Biochemist: How does a binder cover a patch where exposed tryptophan and leucine lie among arginines and small polar side chains? That is the problem posed by this TerB family tellurite resistance protein from a Myxococcales bacterium.

The target sequence is: MTLDDLEPHERLAFAGLVRTMVRADGVLTAAESAALSTLAREVGSLRFWRCMTEAQQALPDMEDLSDAARNVSRPPVQQWIYEVLVGMAAADGNMGEAEGRLLDWLRALWGL

The starting minibinder, 69 residues long, is: NEEDEELVSEETYYMISFLATLMIQNGEYDLEDFLKTVREIMPDAPDWPTIKRAAVSIFRRKLAEYLAQ

This is the structural model for those sequences.
């Protein structure tokens, strides 16, 4: 699955969740930088970085992020986004507590 | 300056802009730390001097805007 397979509102939620994941542990690590670069290449770099930038403006708060995530209704998209986020959280071999809480929240939201 | 920002691709511009905003919102205002992060995401960039100048311009502009709020 790529960003071309997602609808615009699904891309927004995806980008918002990725952004929230990388902020969860504070400073962007080298492992997270590499994971972002790899993800960007896999899904389409221009669209990825544009969506990431747009999400920063459109989804400033957890309330906005929560609303965006609820609007992702297609189960295959929910599963794919969740798996991408799990992969990012594991990039340095260990998952931080904040990353785990985000994933738990998302799993509960989508019934995964 | 802003002319330096126009010399990079749209892809590079959005990537730098995202990283700058991310780091600034996390309270990370050190230009050299920012440039290191940009280098890590683009380790094989063929025109680093041009990318570096754009990154400096974007980071300084965004930081000034953030601090003026």
């Amino acid at each position: 699955m790529t960003l071309d397979d997602l609808e615009p509102h699904e891309r927004l939620a995806f980008a918002g969740l990725v952004r929230t994941m990388v902020r969860a542990d504070g400073v962007l690590t080298a492992a997270e930088s590499a994971a972002l670069s790899t993800l960007a290449r896999e899904v389409g770099s221009l669209r990825f970085w544009r969506c990431m930038t747009e999400a920063q403006q459109a989804l400033p708060d957890m309330e906005d992020l929560s609303d965006a995530a609820r609007n992702v209704s297609r189960p295959p998209v929910q599963q794919w986004i969740y798996e991408v986020l799990v992969g990012m959280a594991a990039a340095d071999g260990n998952m931080g507590e904040a990353e785990g809480r985000l994933l738990d929240w998302l799993r509960a939201l989508w019934g995964l | 300056n802003e002319e330096d920002e126009e010399l990079v691709s749209e892809e590079t511009y959005y990537m730098i802009s995202f990283l700058a905003t991310l780091m600034i919102q996390n309270g990370e205002y050190d230009l050299e730390d920012f440039l290191k992060t940009v280098r890590e995401i683009m380790p094989d960039a063929p025109d680093w001097p041009t990318i570096k100048r754009a990154a400096v311009s974007i980071f300084r502009r965004k930081l000034a805007e953030y601090l003026a709020q």

Structural biologist: It lays its second helix across the patch, with its third helix alongside. All the structures and outcomes here are computed predictions, untested by experiment. Each round alters the best design so far, which we call the template.

Biochemist: The first swap is p.Glu11Ser. In helix 2, binder Glu11 rests against target Ser45 and Leu46. What happens?

Structural biologist: The design ranks far worse, and no reliable binding arrangement emerges. Serine may be too short to reach those residues, though it also removes a negative charge.

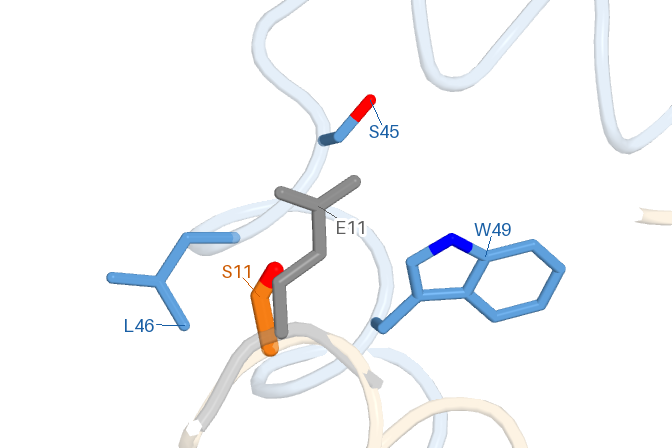
The p.Glu11Ser variant is overlaid on the template's pose, with the old side chain gray, the new one orange, and target Ser45, Leu46 and Trp49 blue. These views use one predicted model apiece and draw its polar contacts as dashes; only those that persist from model to model count as bonds in the text.

Biochemist: What about p.Ile41Val, in helix 3, where the isoleucine touches target Ser33?

Structural biologist: That is predicted to strengthen binding, so Val41 enters the template. It keeps the contact with target Ser33, adds packing against Trp49 and forms a backbone hydrogen bond with Ser37. Having one less carbon may let the helix settle closer.

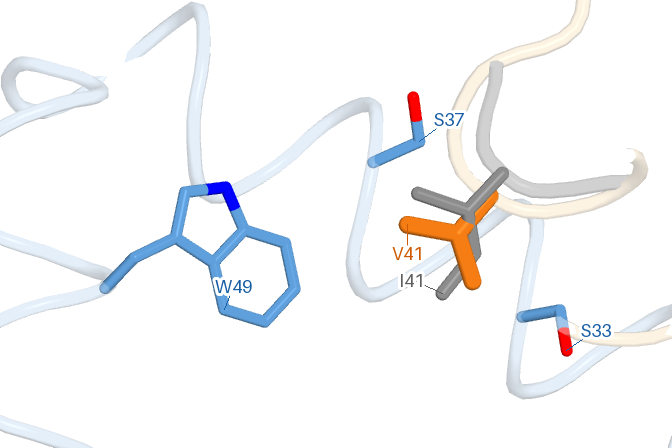
The p.Ile41Val swap is shown with target Ser33, Ser37 and Trp49.

Biochemist: Next is p.Glu11Asp + p.Met15Gln. Binder Glu11 now hydrogen-bonds to target Ser45 as well as packing there, and binder Met15 lies against target Trp49.

Structural biologist: The pair ranks far worse, with no dependable placement on the target. Aspartate keeps the charge but shortens the reach, while glutamine puts a polar amide where methionine meets an aromatic ring. Either could be responsible.

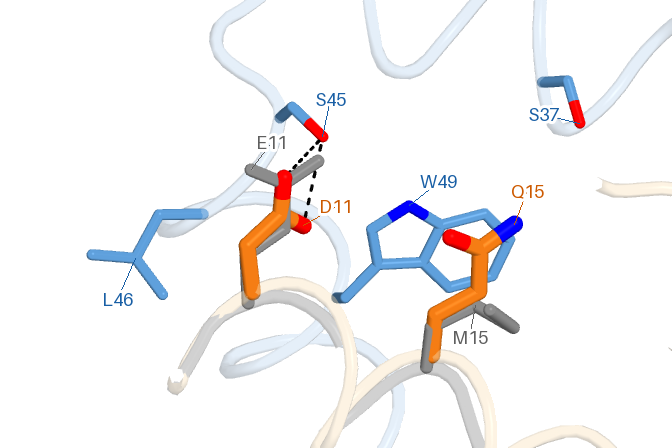
The p.Glu11Asp + p.Met15Gln swaps appear with target Ser37, Ser45, Leu46 and Trp49.

Biochemist: Binder Tyr14, in helix 2, touches target Leu46, Trp49, Arg50 and Thr53, with a backbone hydrogen bond to the last. How does p.Tyr14Ala fare?

Structural biologist: It is predicted to weaken binding. Alanine retains only target Trp49, and binder Glu10 loses its contact with target Leu46. A methyl group probably covers too little of this surface.

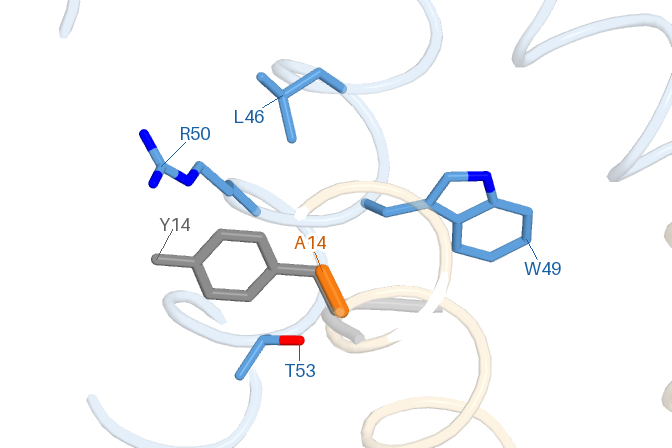
Target Leu46, Trp49, Arg50 and Thr53 surround p.Tyr14Ala.

Biochemist: Farther along that helix, binder Leu22 leans on target Arg23. And with p.Leu22Phe?

Structural biologist: It ranks far worse, and the complex is too uncertain to read contacts from. Aromatic rings can stack on arginine, but this position may lack room for a rigid ring.

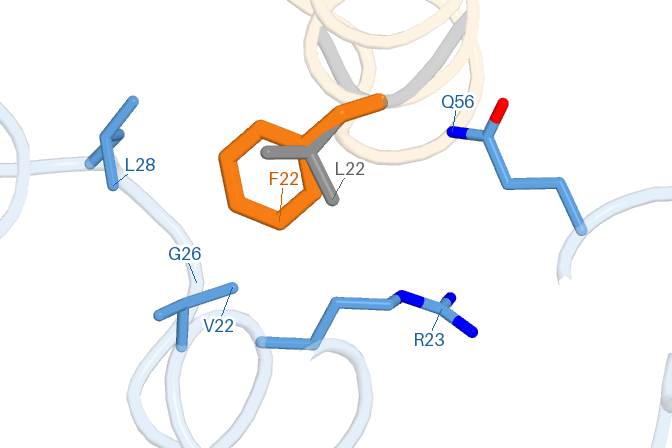
The p.Leu22Phe variant is overlaid on the template's pose near target Val22, Arg23, Leu28 and Gln56.

Biochemist: Then comes p.Gln25Glu + p.Met42Ala. Binder Gln25 hydrogen-bonds to target Arg19, while Met42, in a binder loop, has no persistent target contact.

Structural biologist: Together they rank worse. Glu25 makes a salt bridge with target Arg19, and Ala42 still has no lasting contact, so the interface doesn't explain the drop. This round alone cannot separate the swaps.

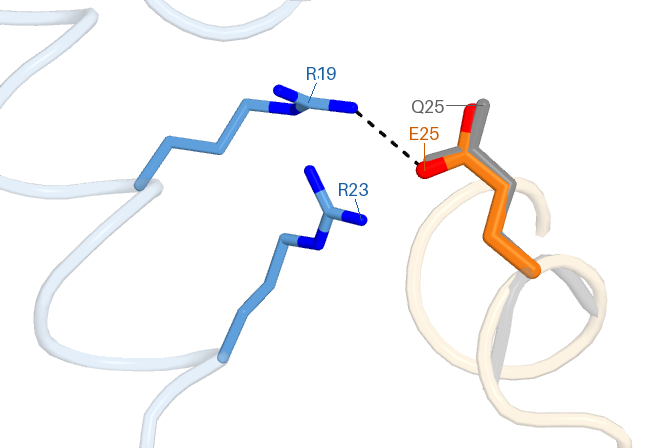
The p.Gln25Glu swap is drawn beside target Arg19 and Arg23.

Biochemist: How about p.Thr21Asn + p.Thr37Phe? Binder Thr21 sits against target Gln56, and binder Thr37, in helix 3, grazes target Leu28 and Ser33.

Structural biologist: The combination is predicted to weaken binding greatly. Yet Asn21 adds a hydrogen bond to target Gln56, Phe37 packs against target Leu28 and Ser33, and binder Leu22 also reaches that leucine. These gains leave the result unexplained, and show that extra contacts need not mean a better design.

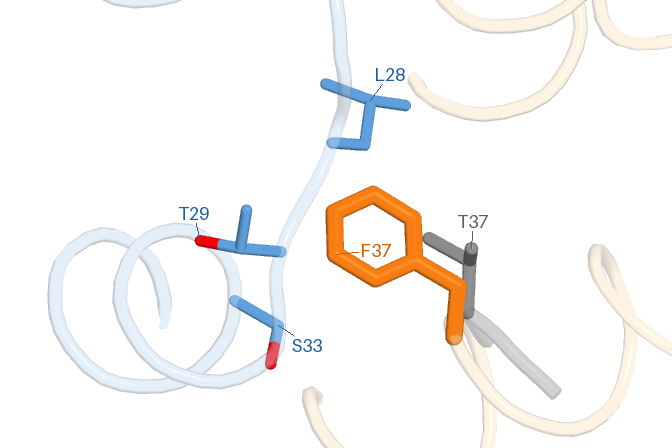
The p.Thr37Phe swap is shown with target Leu28, Thr29 and Ser33.

Biochemist: Now p.Tyr14Asp + p.Leu19Lys. The tyrosine spans the target from Leu46 to Thr53, while binder Leu19 only brushes target Leu28.

Structural biologist: This ranks far worse, without a trustworthy docking arrangement. Both swaps put charges in place of largely hydrophobic side chains, which could disturb the interface or the binder's own packing. Neither can be singled out.

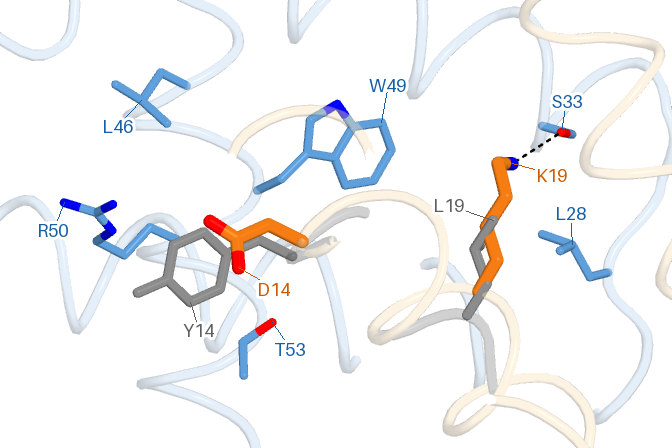
The p.Tyr14Asp + p.Leu19Lys swaps appear with target Leu28, Leu46, Trp49, Arg50 and Thr53.

Biochemist: And p.Tyr14Ala + p.Thr21Lys, changing that same tyrosine and the threonine against target Gln56?

Structural biologist: Predicted binding weakens sharply. Ala14 touches only target Trp49, while Lys21 still meets target Gln56. Binder Glu10 loses target Leu46, and binder Asn26 loses its hydrogen bond to the backbone of target Gly26. The drop exceeds that for alanine alone, suggesting an added cost from lysine, perhaps because the site is already rich in arginine.

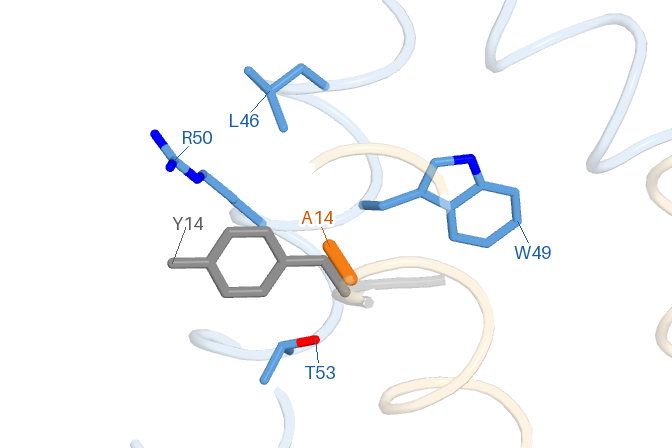
The p.Tyr14Ala swap is seen against target Leu46, Trp49, Arg50 and Thr53.

Biochemist: What does p.Gln25Glu do by itself, at the hydrogen bond to target Arg19?

Structural biologist: It ranks about level, and the template stays. The salt bridge forms, but its attraction may be offset by the cost of stripping water from the charges. That points to p.Met42Ala in the earlier pair, possibly because methionine supports the binder's fold.

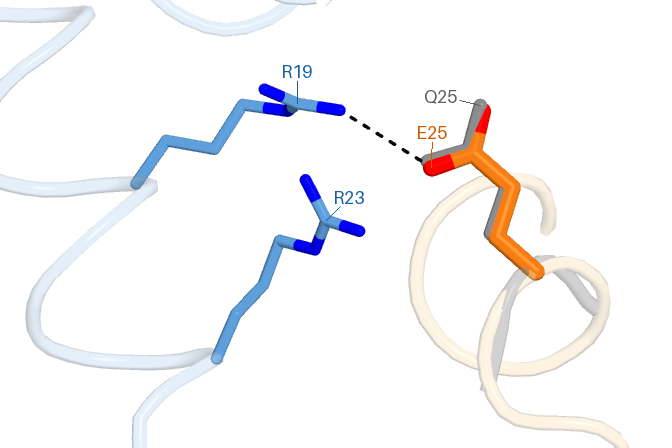
Target Arg19 and Arg23 are drawn with p.Gln25Glu.

Biochemist: Binder Phe18, midway along helix 2, contacts target Arg19, Trp49, Met52 and Gln56, with a backbone hydrogen bond to that glutamine. What follows from p.Phe18Leu?

Structural biologist: The design ranks far worse and has no well-defined position on the target. Leucine is hydrophobic too, so the size and flat shape of the ring probably matter for bridging these residues.

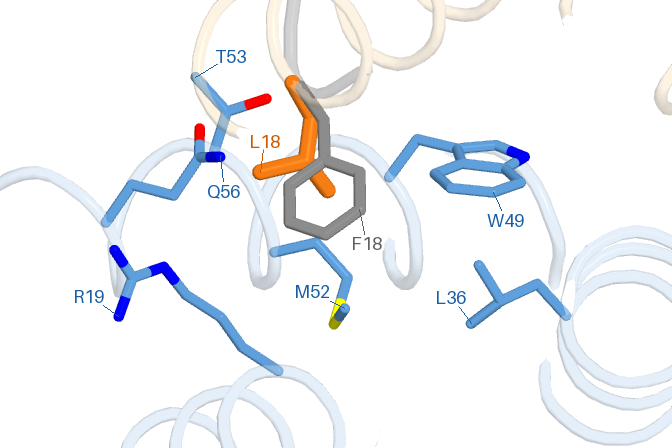
The p.Phe18Leu variant is overlaid on the template's pose among target Arg19, Trp49, Met52 and Gln56.

Biochemist: Take p.Tyr14Glu, replacing the ring that lies over target Leu46, Trp49, Arg50 and Thr53.

Structural biologist: Predicted binding is essentially unchanged, and the template keeps tyrosine. Glutamate packs against target Trp49 and Arg50 and hydrogen-bonds to Thr53. Its reach and polar tip apparently compensate for the ring in a way alanine cannot, perhaps helped by the nearby positive charge.

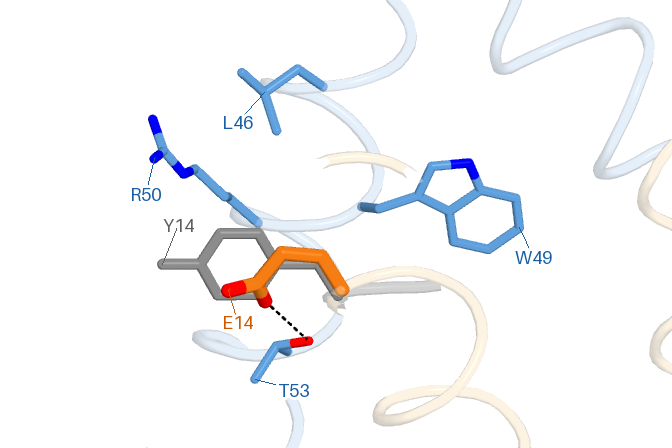
The p.Tyr14Glu swap is shown with target Leu46, Trp49, Arg50 and Thr53.

Biochemist: What of p.Tyr14Phe + p.Leu22Ala, altering that tyrosine along with the leucine on target Arg23?

Structural biologist: They rank far worse, leaving the binding geometry unresolved. Trimming the leucine may remove useful packing, but the tyrosine also loses its hydroxyl, and neither swap appears alone.

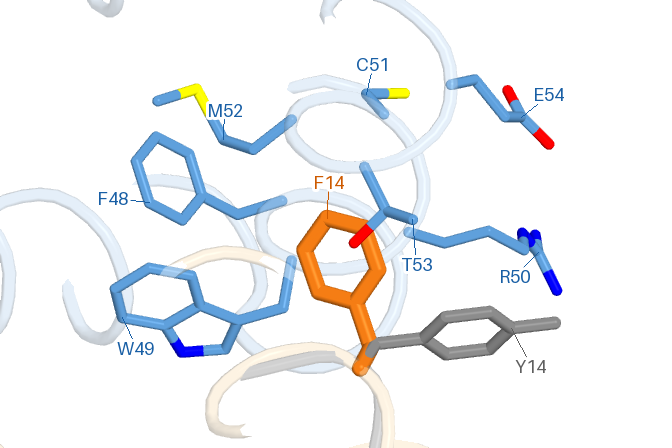
The p.Tyr14Phe swap is overlaid on the template's pose near target Trp49, Arg50 and Thr53.

Biochemist: In helix 4, binder Val56 makes no sustained contact with the target. How does p.Val56Ile compare?

Structural biologist: It ranks about the same and isn't carried forward. Isoleucine doesn't engage the target either, so the extra carbon probably has little to act on.

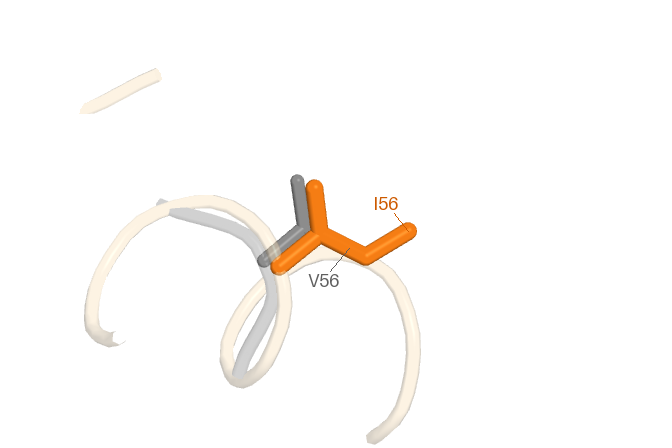
The p.Val56Ile swap is shown with no target residue near enough to draw.

Biochemist: Next, p.Glu11Leu + p.Glu40Asp. Binder Glu11 hydrogen-bonds to target Ser45 and touches Leu46, while binder Glu40, in helix 3, rests on target Ala30.

Structural biologist: These are predicted to weaken binding substantially. Leu11 packs against target Ser45, Leu46 and Trp49 without the hydrogen bond, and Asp40 only skims target Ala30 and Ser33. Losing that bond is a plausible cause, though the swaps aren't isolated.

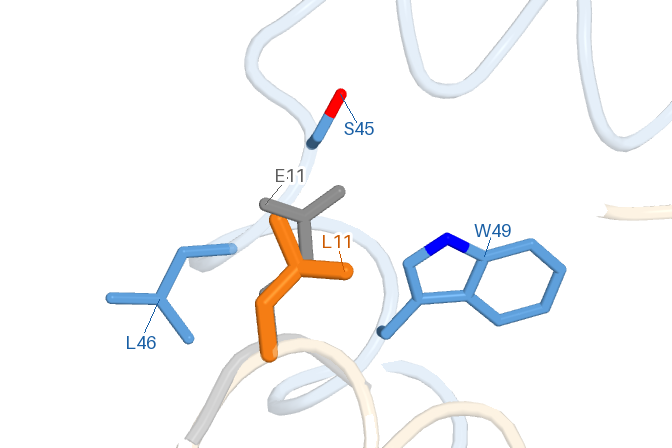
Target Ser45, Leu46 and Trp49 are drawn around p.Glu11Leu.

Biochemist: And p.Asn26Gln + p.Glu40Asp? Binder Asn26, ending helix 2, hydrogen-bonds to the backbone of target Gly26, and the glutamate again starts on target Ala30.

Structural biologist: This pair ranks better, and both swaps join the template. Gln26 keeps the hydrogen bond, while Asp40 lightly touches target Ala30, Ser33 and Ala34. The longer amide may reach the backbone more comfortably, but neither swap earns separate credit. Since Asp40 is acceptable here, Leu11 looks the likelier liability in the previous round.

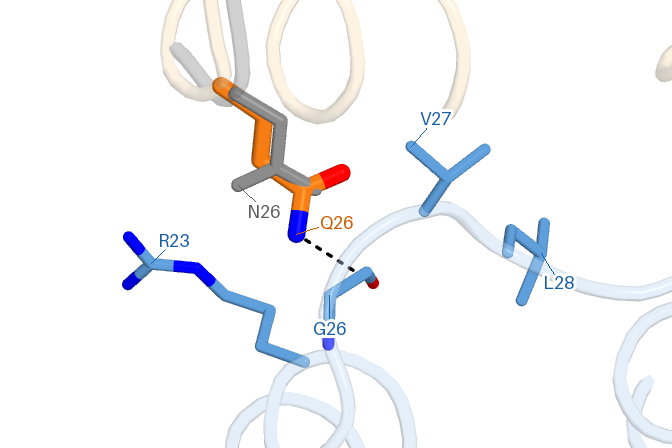
The p.Asn26Gln swap appears with target Arg23, Gly26, Val27 and Leu28.

Biochemist: What about p.Asp30Ser, in a binder loop with no regular target contact?

Structural biologist: The ranking hardly moves, so aspartate stays. Serine makes no lasting contact either, suggesting that this charge matters little to the interface.

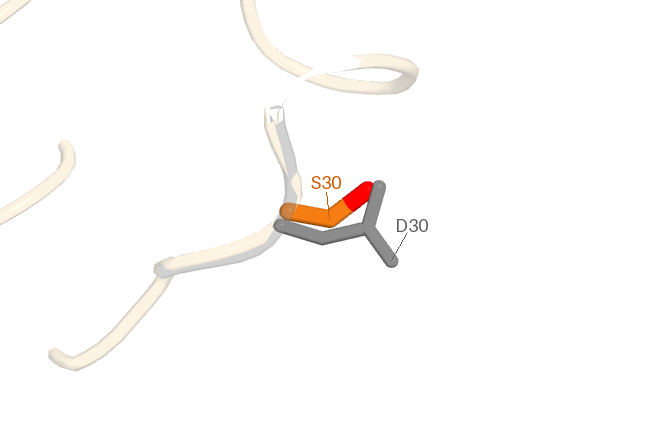
The p.Asp30Ser swap is shown without any target residue in drawing range.

Biochemist: Which design comes out best overall?

Structural biologist: The one carrying p.Asn26Gln + p.Glu40Asp + p.Ile41Val. It ranks far better than the start, and its interface is predicted with confidence.

Its sequence is: NEEDEELVSEETYYMISFLATLMIQQGEYDLEDFLKTVRDVMPDAPDWPTIKRAAVSIFRRKLAEYLAQ

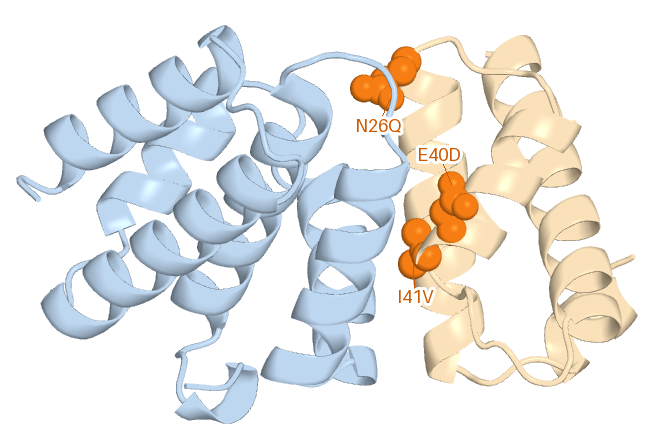
The whole final complex has the target in pale blue and the binder in pale orange, with side chains that differ from the start as orange spheres.

Biochemist: So what does this target want from a binder?

Structural biologist: The predictions favor a hydrophobic cluster around target Trp49, with the binder supplying an aromatic ring at Phe18, flexible Met15 and compact Val41. Binder position 14 seems to need enough reach for target Arg50 and Thr53, which either tyrosine or glutamate provides. Leucine is favored at binder position 22, against target Arg23, and threonine at 21, against target Gln56.

Around that center, they favor long polar side chains: binder Glu11 for target Ser45, glutamine or glutamate at 25 for target Arg19, and Gln26, introduced together with Asp40, for the backbone of target Gly26. They argue against shrinking binder Glu11 or Phe18, alanine at 14 and a ring at 22, and less directly against lysine at 21 or trimming Met42. Side chains that fit in length and shape appear to count for more than added contacts or an extra salt bridge.